# Designing a minibinder against a Sel1 repeat protein

A surface that mixes oily patches with charged groups poses a chemical problem: a binder must cover the first without burying the second unpartnered. The target here, a Sel1 repeat family protein from Betaproteobacteria, presented such a surface, with aromatic and aliphatic side chains lying among many carboxylates.

Target sequence: MDDLKAHEVIRRAEDLIEAGGCQAAYDLLLPLLAEGRPEAMFLYAQFSISRLETDDEFELRSFKLLQQASERGYAPATYALGVCFEMGDLVEQDIIRASGLYKSASDSGYPKAKLTHGLNLFYGSLGVPKDEAQGLALVKQAIAEGVEGAAEALDLIKAAGQGRT

Starting sequence of the 82-residue minibinder: QKIRLLFYRLKRLVKAFLKQLEEVESEETVRYYRIKFRVALSQFPGYRLAVASAGSDSSDLLSVLLAIIDDDDDDDDEIEIV

In silico complex, binder last:
């Protein structure tokens, strides 16, 4: 399947998942999963068709799919792995690994990661050496790209504006 | 009988977030974590549905999180063995 058609199928699958049509979304994703497309791996990591797997099986498959998509350079999956390591979800908590994943996703241009990494830079969170100027720049980019919560982050930064480690 | 297992990952993250907030005493730190978790939760397809279902104040992250967890507690499929 060519990349334009795959993108169209991915968008349709996203709409189906949001509407609760998980079986129809799975059916759409099957050819893309067979091709090893990371966008499909990321989407299939987010839901389970209960007749097919237990909760434990879903947790393992979900984490494996996120890892595979991230290894293929899909920044939304890299960001999702960062969340897993920050929160200790499906894996033992590792905040240093989480911050590295957020940085990697941000460097790849993922807008949500720009906000998260920008905050880590501004406050020196998760072992990231503090860099207020770069952090603020990333938050502003996230605002320009429509990231939810980014305007509130700017307000928080302005209120804190003293700089602190 | 809503979207039961559809957003398993979302529900696990919400529970982890709420646990982390229980130990935070500073309002500034609460605002910081609310922003970080809001952006993370926005990756999930059901997040916008949960915001819309939480009522007229969709900016209230806590109401959204509680709505997501309450949906998990409405498990009708375990009932009938009769």
């Amino acid at each position: 399947m060519d990349d334009l058609k795959a993108h169209e199928v991915i968008r349709r699958a996203e709409d189906l998942i949001e509407a609760g049509g998980c079986q129809a979304a799975y059916d759409l994703l099957l050819p893309l999963l067979a091709e090893g497309r990371p966008e499909a791996m990321f989407l299939y990591a987010q839901f389970s068709i209960s007749r097919l797997e237990t909760d434990d099986e879903f947790e393992l498959r979900s984490f494996k799919l996120l890892q595979q998509a991230s290894e293929r350079g899909y920044a939304p999956a890299t960001y999702a792995l960062g969340v897993c390591f920050e929160m200790g979800d499906l894996v033992e908590q590792d905040i240093i690994r989480a911050s590295g994943l957020y940085k990697s996703a941000s460097d790849s241009g993922y807008p949500k990661a720009k906000l998260t990494h920008g905050l880590n830079l501004f406050y020196g969170s998760l072992g990231v050496p503090k860099d207020e100027a770069q952090g603020l720049a990333l938050v502003k980019q996230a605002i320009a790209e429509g990231v939810e919560g980014a305007a509130e982050a700017l307000d928080l930064i302005k209120a804190a504006g003293q700089g602190r480690t | 009988q809503k979207i039961r297992l559809l957003f398993y990952r979302l529900k696990r993250l919400v529970k982890a977030f709420l646990k982390q907030l229980e130990e935070v005493e500073s309002e500034e730190t609460v605002r910081y974590y609310r922003i970080k978790f809001r952006v993370a939760l926005s990756q999930f397809p059901g997040y916008r549905l949960a915001v819309a279902s939480a009522g007229s104040d969709s900016s209230d992250l806590l109401s959204v999180l509680l709505a997501i967890i309450d949906d998990d507690d409405d498990d009708d499929d375990e009932i009938e063995i009769v």

Every statement about binding rests on a predicted interface, so structures and outcomes alike were computed, not measured. Each variant was built on the best design so far, called the current lead, and compared with it. Edited positions always belong to the binder.

## Variant 1: Positions 6 and 49

The edits were L to V at position 6, in helix 1, and L to R at position 49, in helix 3. The first leucine had grazed target I17, C22 and Q46, and the second had rested on target E18.

Predicted binding was essentially unchanged, and the starting design remained the current lead. The valine only brushed target Q46 and F47, while the arginine skimmed target E18 without forming a salt bridge. Neither leucine appeared essential.

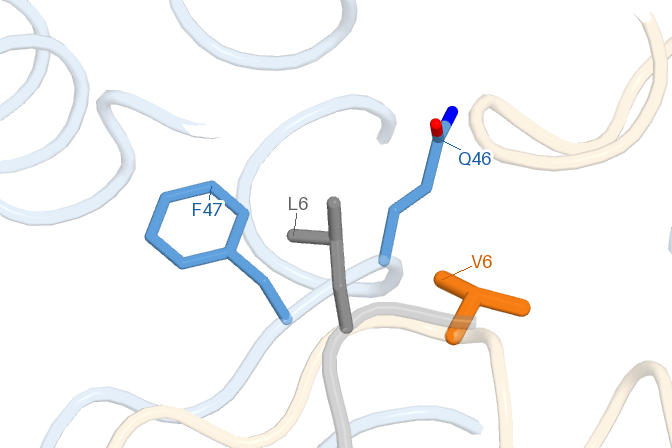
L to V at position 6 near target Q46 and F47, with the old binder laid onto the new pose; in close-ups the old side chain is gray, the new one orange and target residues blue. Dashes in these pictures mark polar contacts in a single prediction; a bond that most other predictions lack is treated as absent in the text.

## Variant 2: Positions 43 and 49

Q to S at position 43, in helix 2, accompanied L to R at position 49. The glutamine had lain against target F42, Y79 and K112, hydrogen bonding to target Y110 and the P76 backbone. The leucine had touched target E18.

The modelled interface held level, and neither edit was kept. Serine retained only the packing on target Y79. However, the arginine lay on target E18 and A19 and bonded to the A19 backbone, while binder S42 gained a backbone hydrogen bond to target K112. Gains may have masked losses.

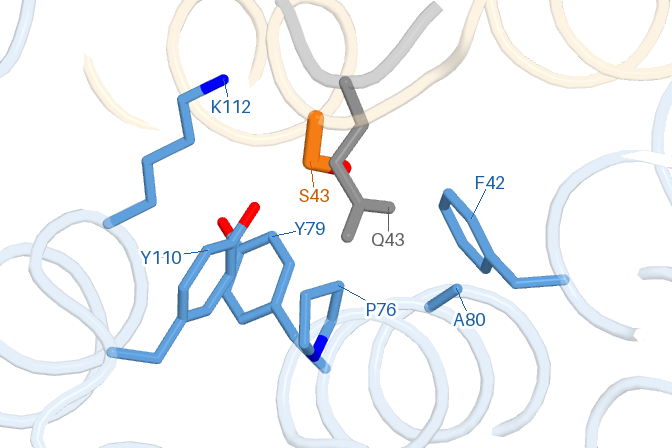
Q to S at position 43, among target F42, P76, Y79, Y110 and K112.

## Variant 3: Positions 5 and 48

This variant combined L to E at position 5, in helix 1, with R to E at position 48, in helix 3. The leucine had packed against target S50, and the arginine had formed a salt bridge with target E18.

It was about as likely to bind, by the model, and the current lead stood. Binder E5 only skirted target S48, I49 and S50, and binder E48 hardly met target E18. That salt bridge apparently contributed little.

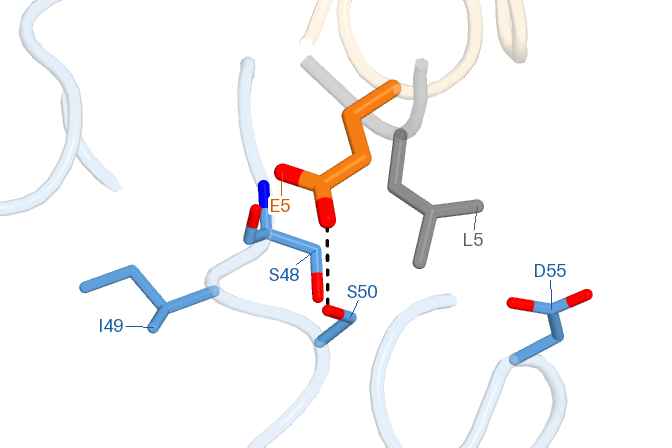
L to E at position 5, beside target S48, I49, S50 and D55.

## Variant 4: Position 5

The single edit was L to R at position 5, where leucine had rested on target S50.

The variant was expected to be a stronger binder and became the current lead. Arginine packed on target S48 and F58, hydrogen bonded to target S48 and the E53 backbone, and formed a salt bridge with target D55. Engaging this polar, acidic patch plausibly helped, although that did not show that the position required a positive charge.

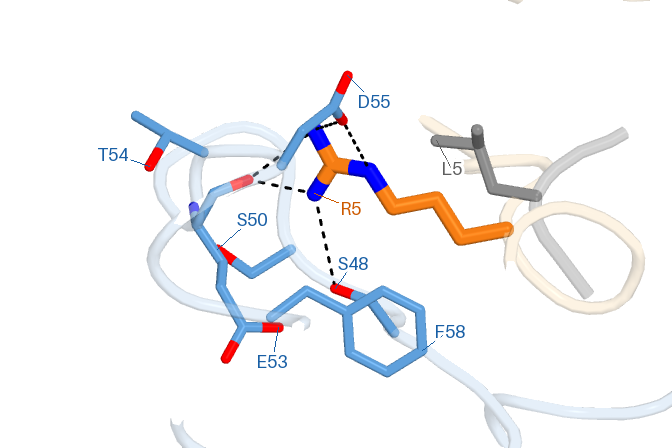
L to R at position 5, with target S48, S50, E53, D55 and F58.

## Variant 5: Positions 5 and 17

R to N at position 5 came with F to M at position 17, also in helix 1. The arginine had engaged target S48, E53, D55 and F58, and the phenylalanine had covered target M87.

The result was a comparable predicted binder, so the current lead was retained. Asparagine packed on target S48 and bonded to its backbone, and methionine kept the contact with target M87. Binder R4 took over the salt bridge to target D55, perhaps compensating for the missing arginine.

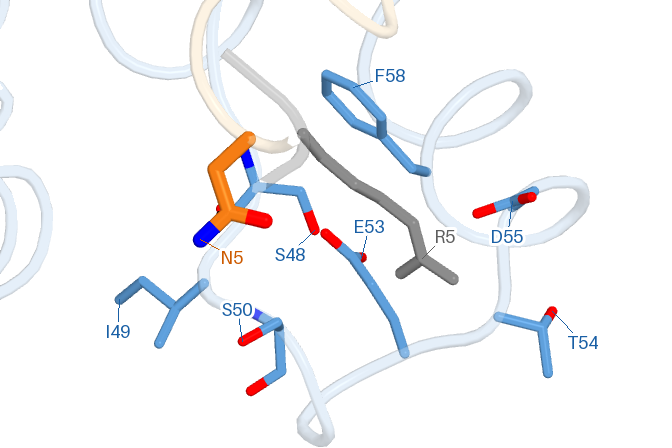
R to N at position 5, near target S48, E53, D55 and F58.

## Variant 6: Position 39

The edit was V to W at position 39, in helix 2, where valine had sat against target K112 and L115.

The modelled interface deteriorated sharply, and the edit was discarded. The model could no longer place the binder reliably, leaving no trustworthy contacts to examine. Most likely, the bulky indole could not fit the space that valine had occupied.

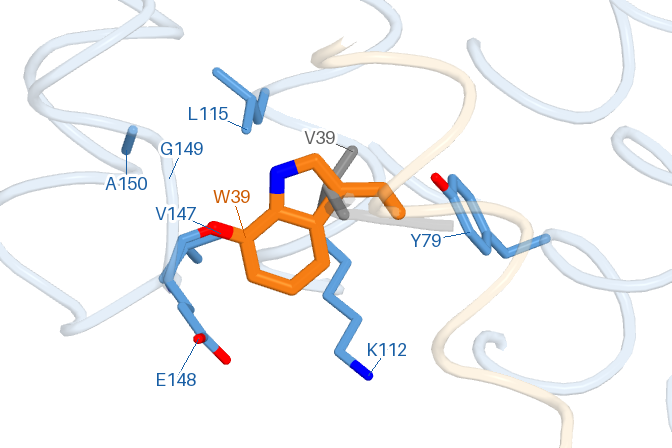
V to W at position 39, with target Y79, K112, L115 and E148.

## Variant 7: Positions 8 and 48

Y to N at position 8, in helix 1, was paired with R to M at position 48. The tyrosine had lain across target D55, F58 and E59, hydrogen bonding to the last. The arginine had packed and paired its charge with target E18.

This variant was predicted to bind more weakly and was dropped. Asparagine made no lasting contact, and methionine only grazed target E18. Because variant 3 had tolerated losing binder R48, the missing tyrosine was the likelier cause.

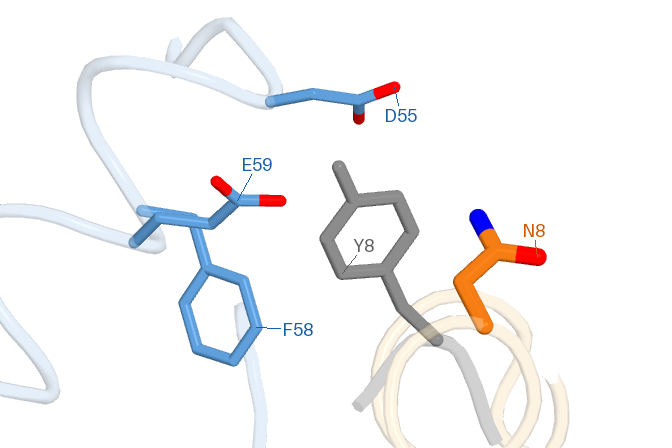
Y to N at position 8, facing target D55, F58 and E59.

## Variant 8: Positions 5 and 40

The edits were R to S at position 5 and A to L at position 40, in helix 2. The arginine had contacted target S48, E53, D55 and F58, and the alanine had touched target V83.

The modelled interface stayed much the same, as did the current lead. Serine nestled against target F47, S48 and F58 and bonded to the S48 backbone, while binder R4 again paired with target D55. Leucine reached both target Y79 and V83, suggesting room for a larger nonpolar group.

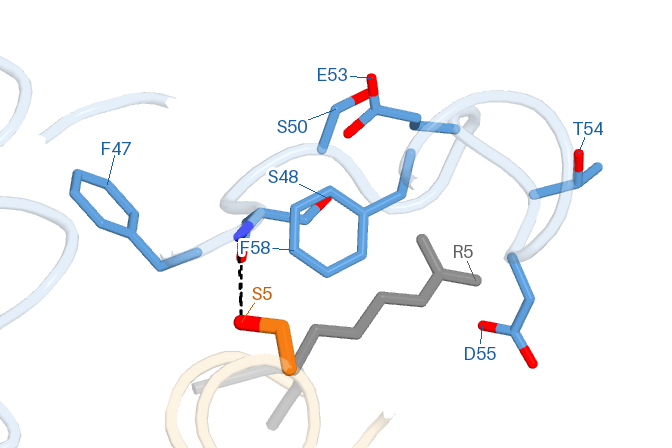
R to S at position 5, beside target F47, S48, D55 and F58.

## Variant 9: Position 9

R to F at position 9, in helix 1, replaced a side chain that had packed on target F58 and L90 and formed a salt bridge with target D89.

Predicted binding was similar, and the edit was not adopted. The ring kept both packing partners and added target Q46. Nonpolar contact seemed able to stand in for the charge pair, although a new salt bridge between binder R5 and target E53 may also have contributed.

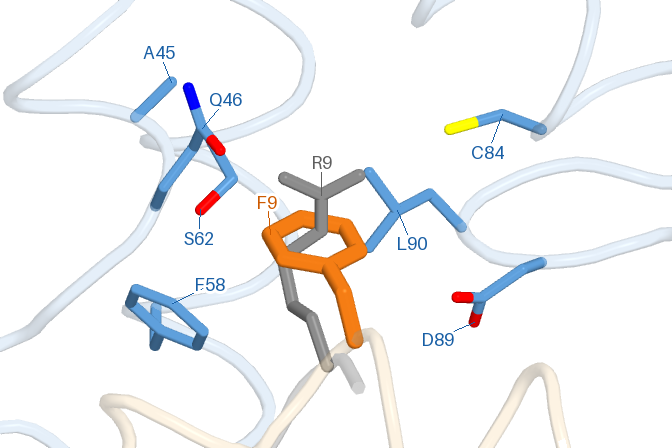
R to F at position 9, among target Q46, F58, D89 and L90.

## Variant 10: Positions 8 and 31

This variant joined Y to E at position 8 with R to H at position 31, in helix 2. The tyrosine had engaged target D55, F58 and E59, and the arginine had leaned on target L156.

It was a poorer predicted binder and was set aside. Histidine still packed on target L156, but glutamate found no stable partner, perhaps repelled by the target's carboxylates. Suspicion again fell on losing the tyrosine, though neither variant had changed it alone.

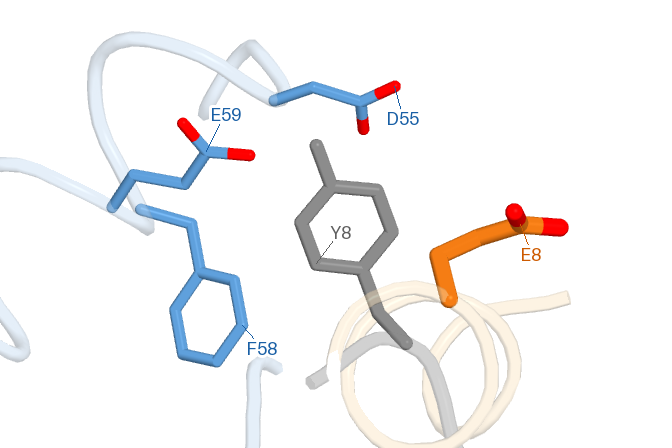
Y to E at position 8, opposite target D55, F58 and E59.

## Variant 11: Positions 6 and 47

L to M at position 6 came with Y to M at position 47, in helix 3. In the current lead, the leucine had packed on target C22 and the tyrosine had lightly touched target E148.

The variant was less likely to bind, by the model, and was not kept. Binder M6 lay against target I17 and F47, while binder M47 held no consistent contact. Binder R5 and Y8 lost their packing on target F58, and binder R38 its packing on target E148. The helices may have shifted, but neither edit could be singled out.

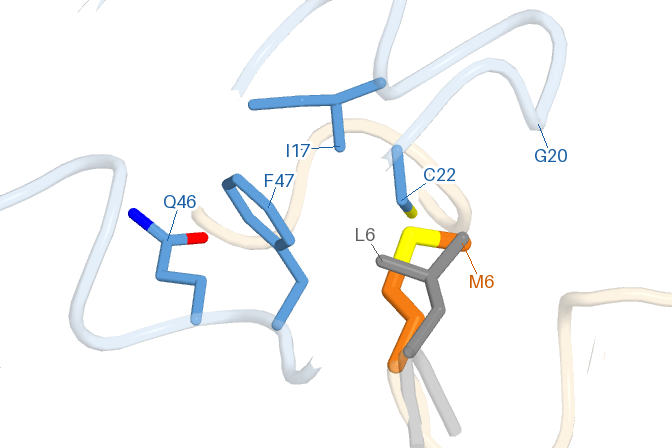
L to M at position 6, near target I17, C22, Q46 and F47.

## Variant 12: Position 17

F to M at position 17 was now made alone. The phenylalanine had rested on target M87.

The modelled interface was largely unaffected, and the current lead stayed. Methionine preserved the contact, and binder F37 also met target M87. As in variant 5, a flexible nonpolar chain seemed to serve as well as a ring.

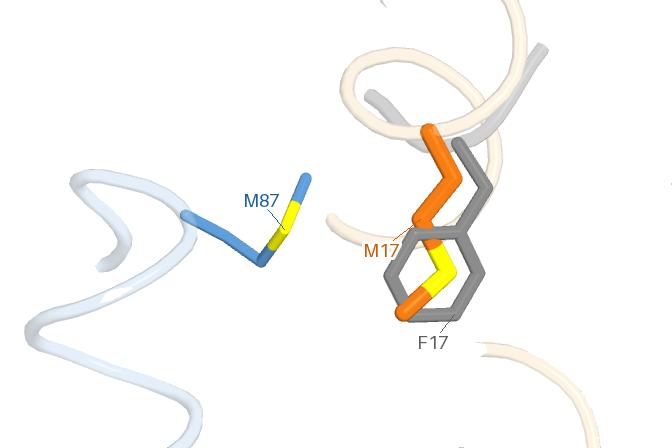
F to M at position 17, against target M87.

## Variant 13: Position 43

The edit was Q to E at position 43. Glutamine had packed on target F42, Y79 and K112 and bonded to target Y110 and the P76 backbone.

The variant was expected to be a weaker binder and was rejected. Glutamate packed on target Y79 and Y110, kept the Y110 hydrogen bond and gained a salt bridge with target K112, but lost target F42 and P76. Unlike an amide, a carboxylate cannot donate a hydrogen bond to a backbone carbonyl, and it is costly to bury. Those penalties probably outweighed the new charge pair.

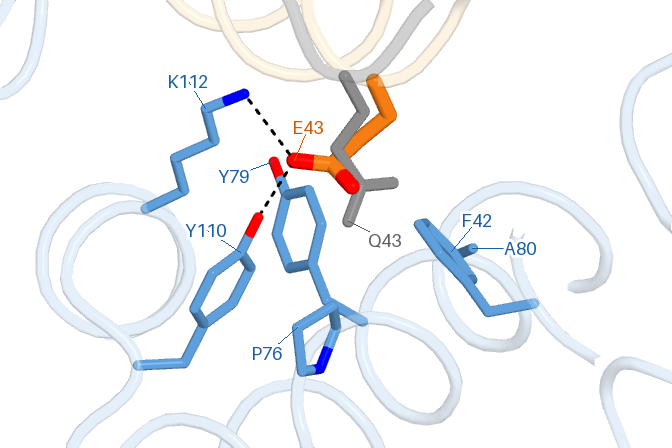
Q to E at position 43, with target F42, P76, Y79, Y110 and K112.

## Variant 14: Positions 31 and 40

R to V at position 31 was combined with A to N at position 40. The arginine had packed on target L156 and the alanine on target V83.

This variant was predicted to bind far more weakly and went no further. Both packing contacts survived, and asparagine added a hydrogen bond to target Y79. Elsewhere, binder R5 lost target F58, binder Q43 lost target F42, and binder R48 lost its salt bridge with target E18. A polar amide may have suited this nonpolar spot poorly, or valine may have strained the helix; the contacts did not settle which.

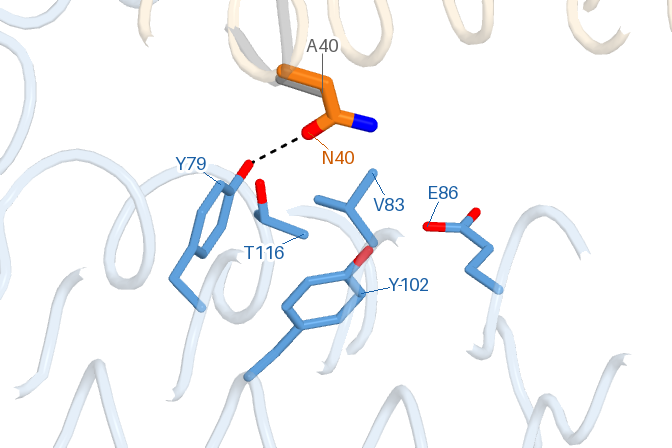
A to N at position 40, near target Y79, V83 and E86.

## Variant 15: Positions 5 and 16

The edits, both in helix 1, were R to G at position 5 and A to K at position 16. The arginine had engaged target S48, E53, D55 and F58, whereas the alanine had scarcely reached target M87.

The modelled interface improved, and this variant became the current lead with both edits. Glycine only brushed target Q46, F47, S48 and F58, but binder R4 gained a hydrogen bond to the target S50 backbone. Lysine packed on target M87 and D89, its long chain and positive tip plausibly suiting that mixed patch. Either edit, or both, could have produced the gain.

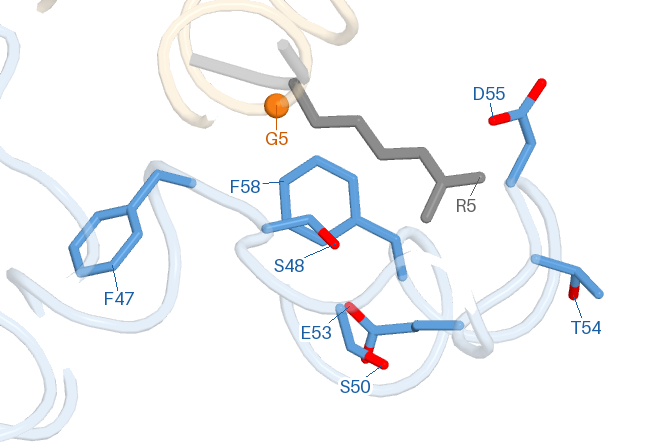
R to G at position 5, beside target F47, S48, S50, D55 and F58.

## Variant 16: Position 2

K to L at position 2, early in helix 1, replaced a lysine that had skimmed target C22, S48 and I49.

The variant was an equivalent predicted binder and was not carried forward. Leucine only grazed target I49, and binder R4 lost its bond to target S50. Both positions probably lay at the margin of the interface.

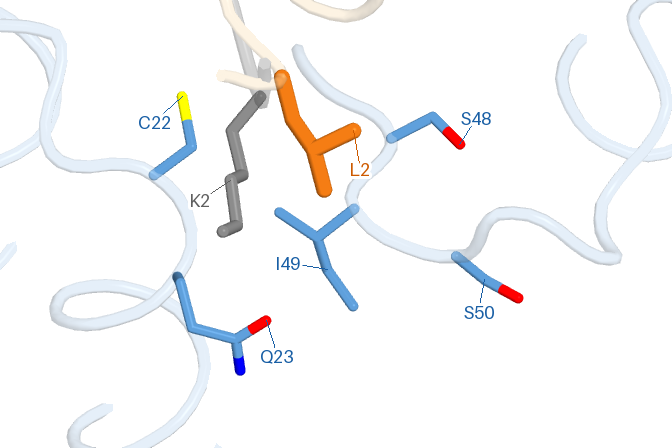
K to L at position 2, near target C22, S48 and I49.

## Variant 17: Position 43

Q to S at position 43 was now made alone. As before, glutamine had packed on target F42, Y79 and K112 and bonded to target Y110 and the P76 backbone.

The variant was less likely to bind, by the model, so glutamine stayed. Serine made only glancing contacts with target F42, Y79, Y110 and K112, and was probably too short to fill the pocket. The neutral result in variant 2 may have reflected its second edit or its different parent design.

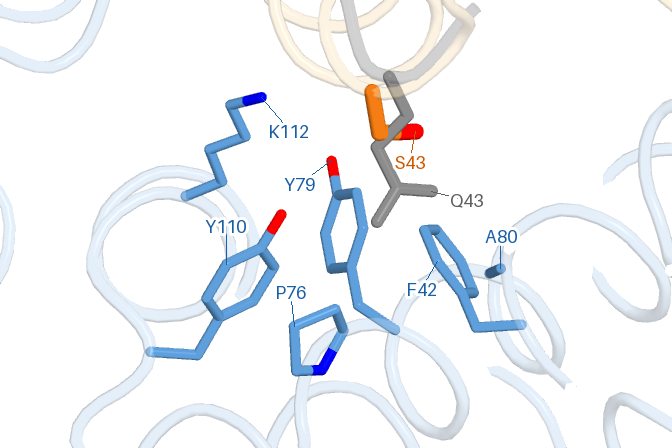
Q to S at position 43, facing target F42, P76, Y79, Y110 and K112.

## Variant 18: Position 1

The edit was Q to N at position 1, where the terminal glutamine had faintly touched target G20.

Predicted binding hardly moved, and the current lead was retained. Asparagine brushed target R51 instead, while binder R4 and K36 lost their hydrogen bonds to target S50 and N120, respectively. The loose chain end seemed to contribute little.

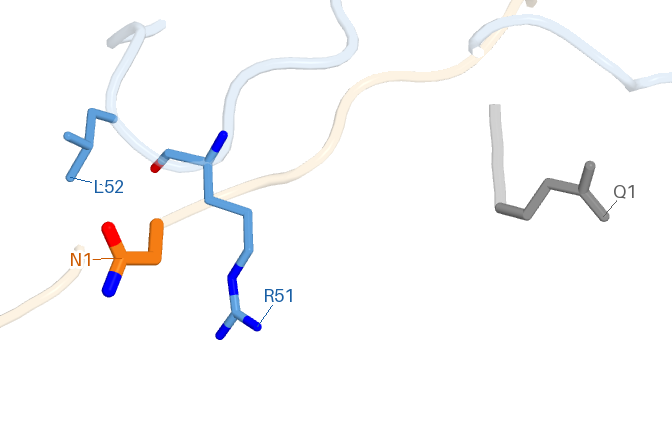
Q to N at position 1 near target R51 and L52, with the old binder laid onto the new pose.

## What this target wants from a binder

The best design was variant 15, a better predicted binder than the start, with a confidently modelled interface. Its net edits were L to G at position 5, by way of arginine, and A to K at position 16.

Final sequence: QKIRGLFYRLKRLVKKFLKQLEEVESEETVRYYRIKFRVALSQFPGYRLAVASAGSDSSDLLSVLLAIIDDDDDDDDEIEIV

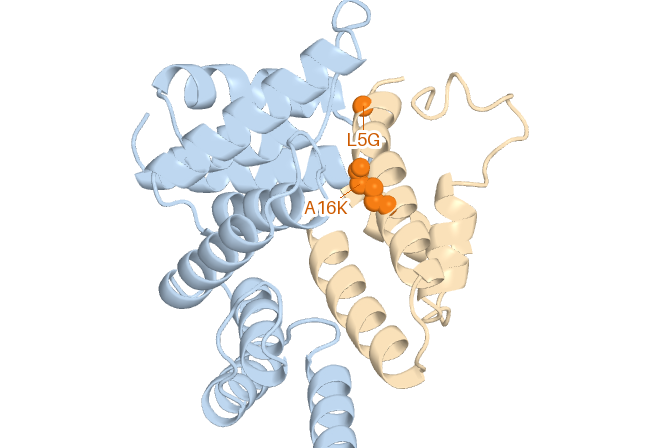
The whole final complex, with the target pale blue, the binder pale orange and side chains that differ from the start as orange spheres.

In binder helix 2, the predictions favored glutamine at position 43, whose neutral amide could reach target Y110 and the P76 backbone, and compact valine at position 39, against target K112 and L115. Position 40 accepted alanine or leucine over target V83. Binder Y32, I35, K36 and R38 were never edited, but their modelled contacts suggested a need for hydrophobic cover near target L156 and positive partners for target E86 and E152.

In helix 1, the predictions favored tyrosine at position 8, spanning target F58 and E59, supported by the unedited binder R12 and L13 against target E59 and V83. Positions 9 and 17 accepted different side chains that preserved nonpolar packing. Position 5 was permissive: arginine beat leucine, yet glycine did better still when paired with lysine at position 16. Positions 1, 2, 48 and 49 showed little preference.

The predictions argued against a bulky ring at position 39, against glutamate or, on its own, serine at position 43, and, less directly, against replacing binder Y8 with a small polar or acidic residue. They also disfavored valine at 31 with asparagine at 40, and methionines at both 6 and 47. Overall, they favored well-fitted side chains with satisfied hydrogen bonds over simply adding charge pairs.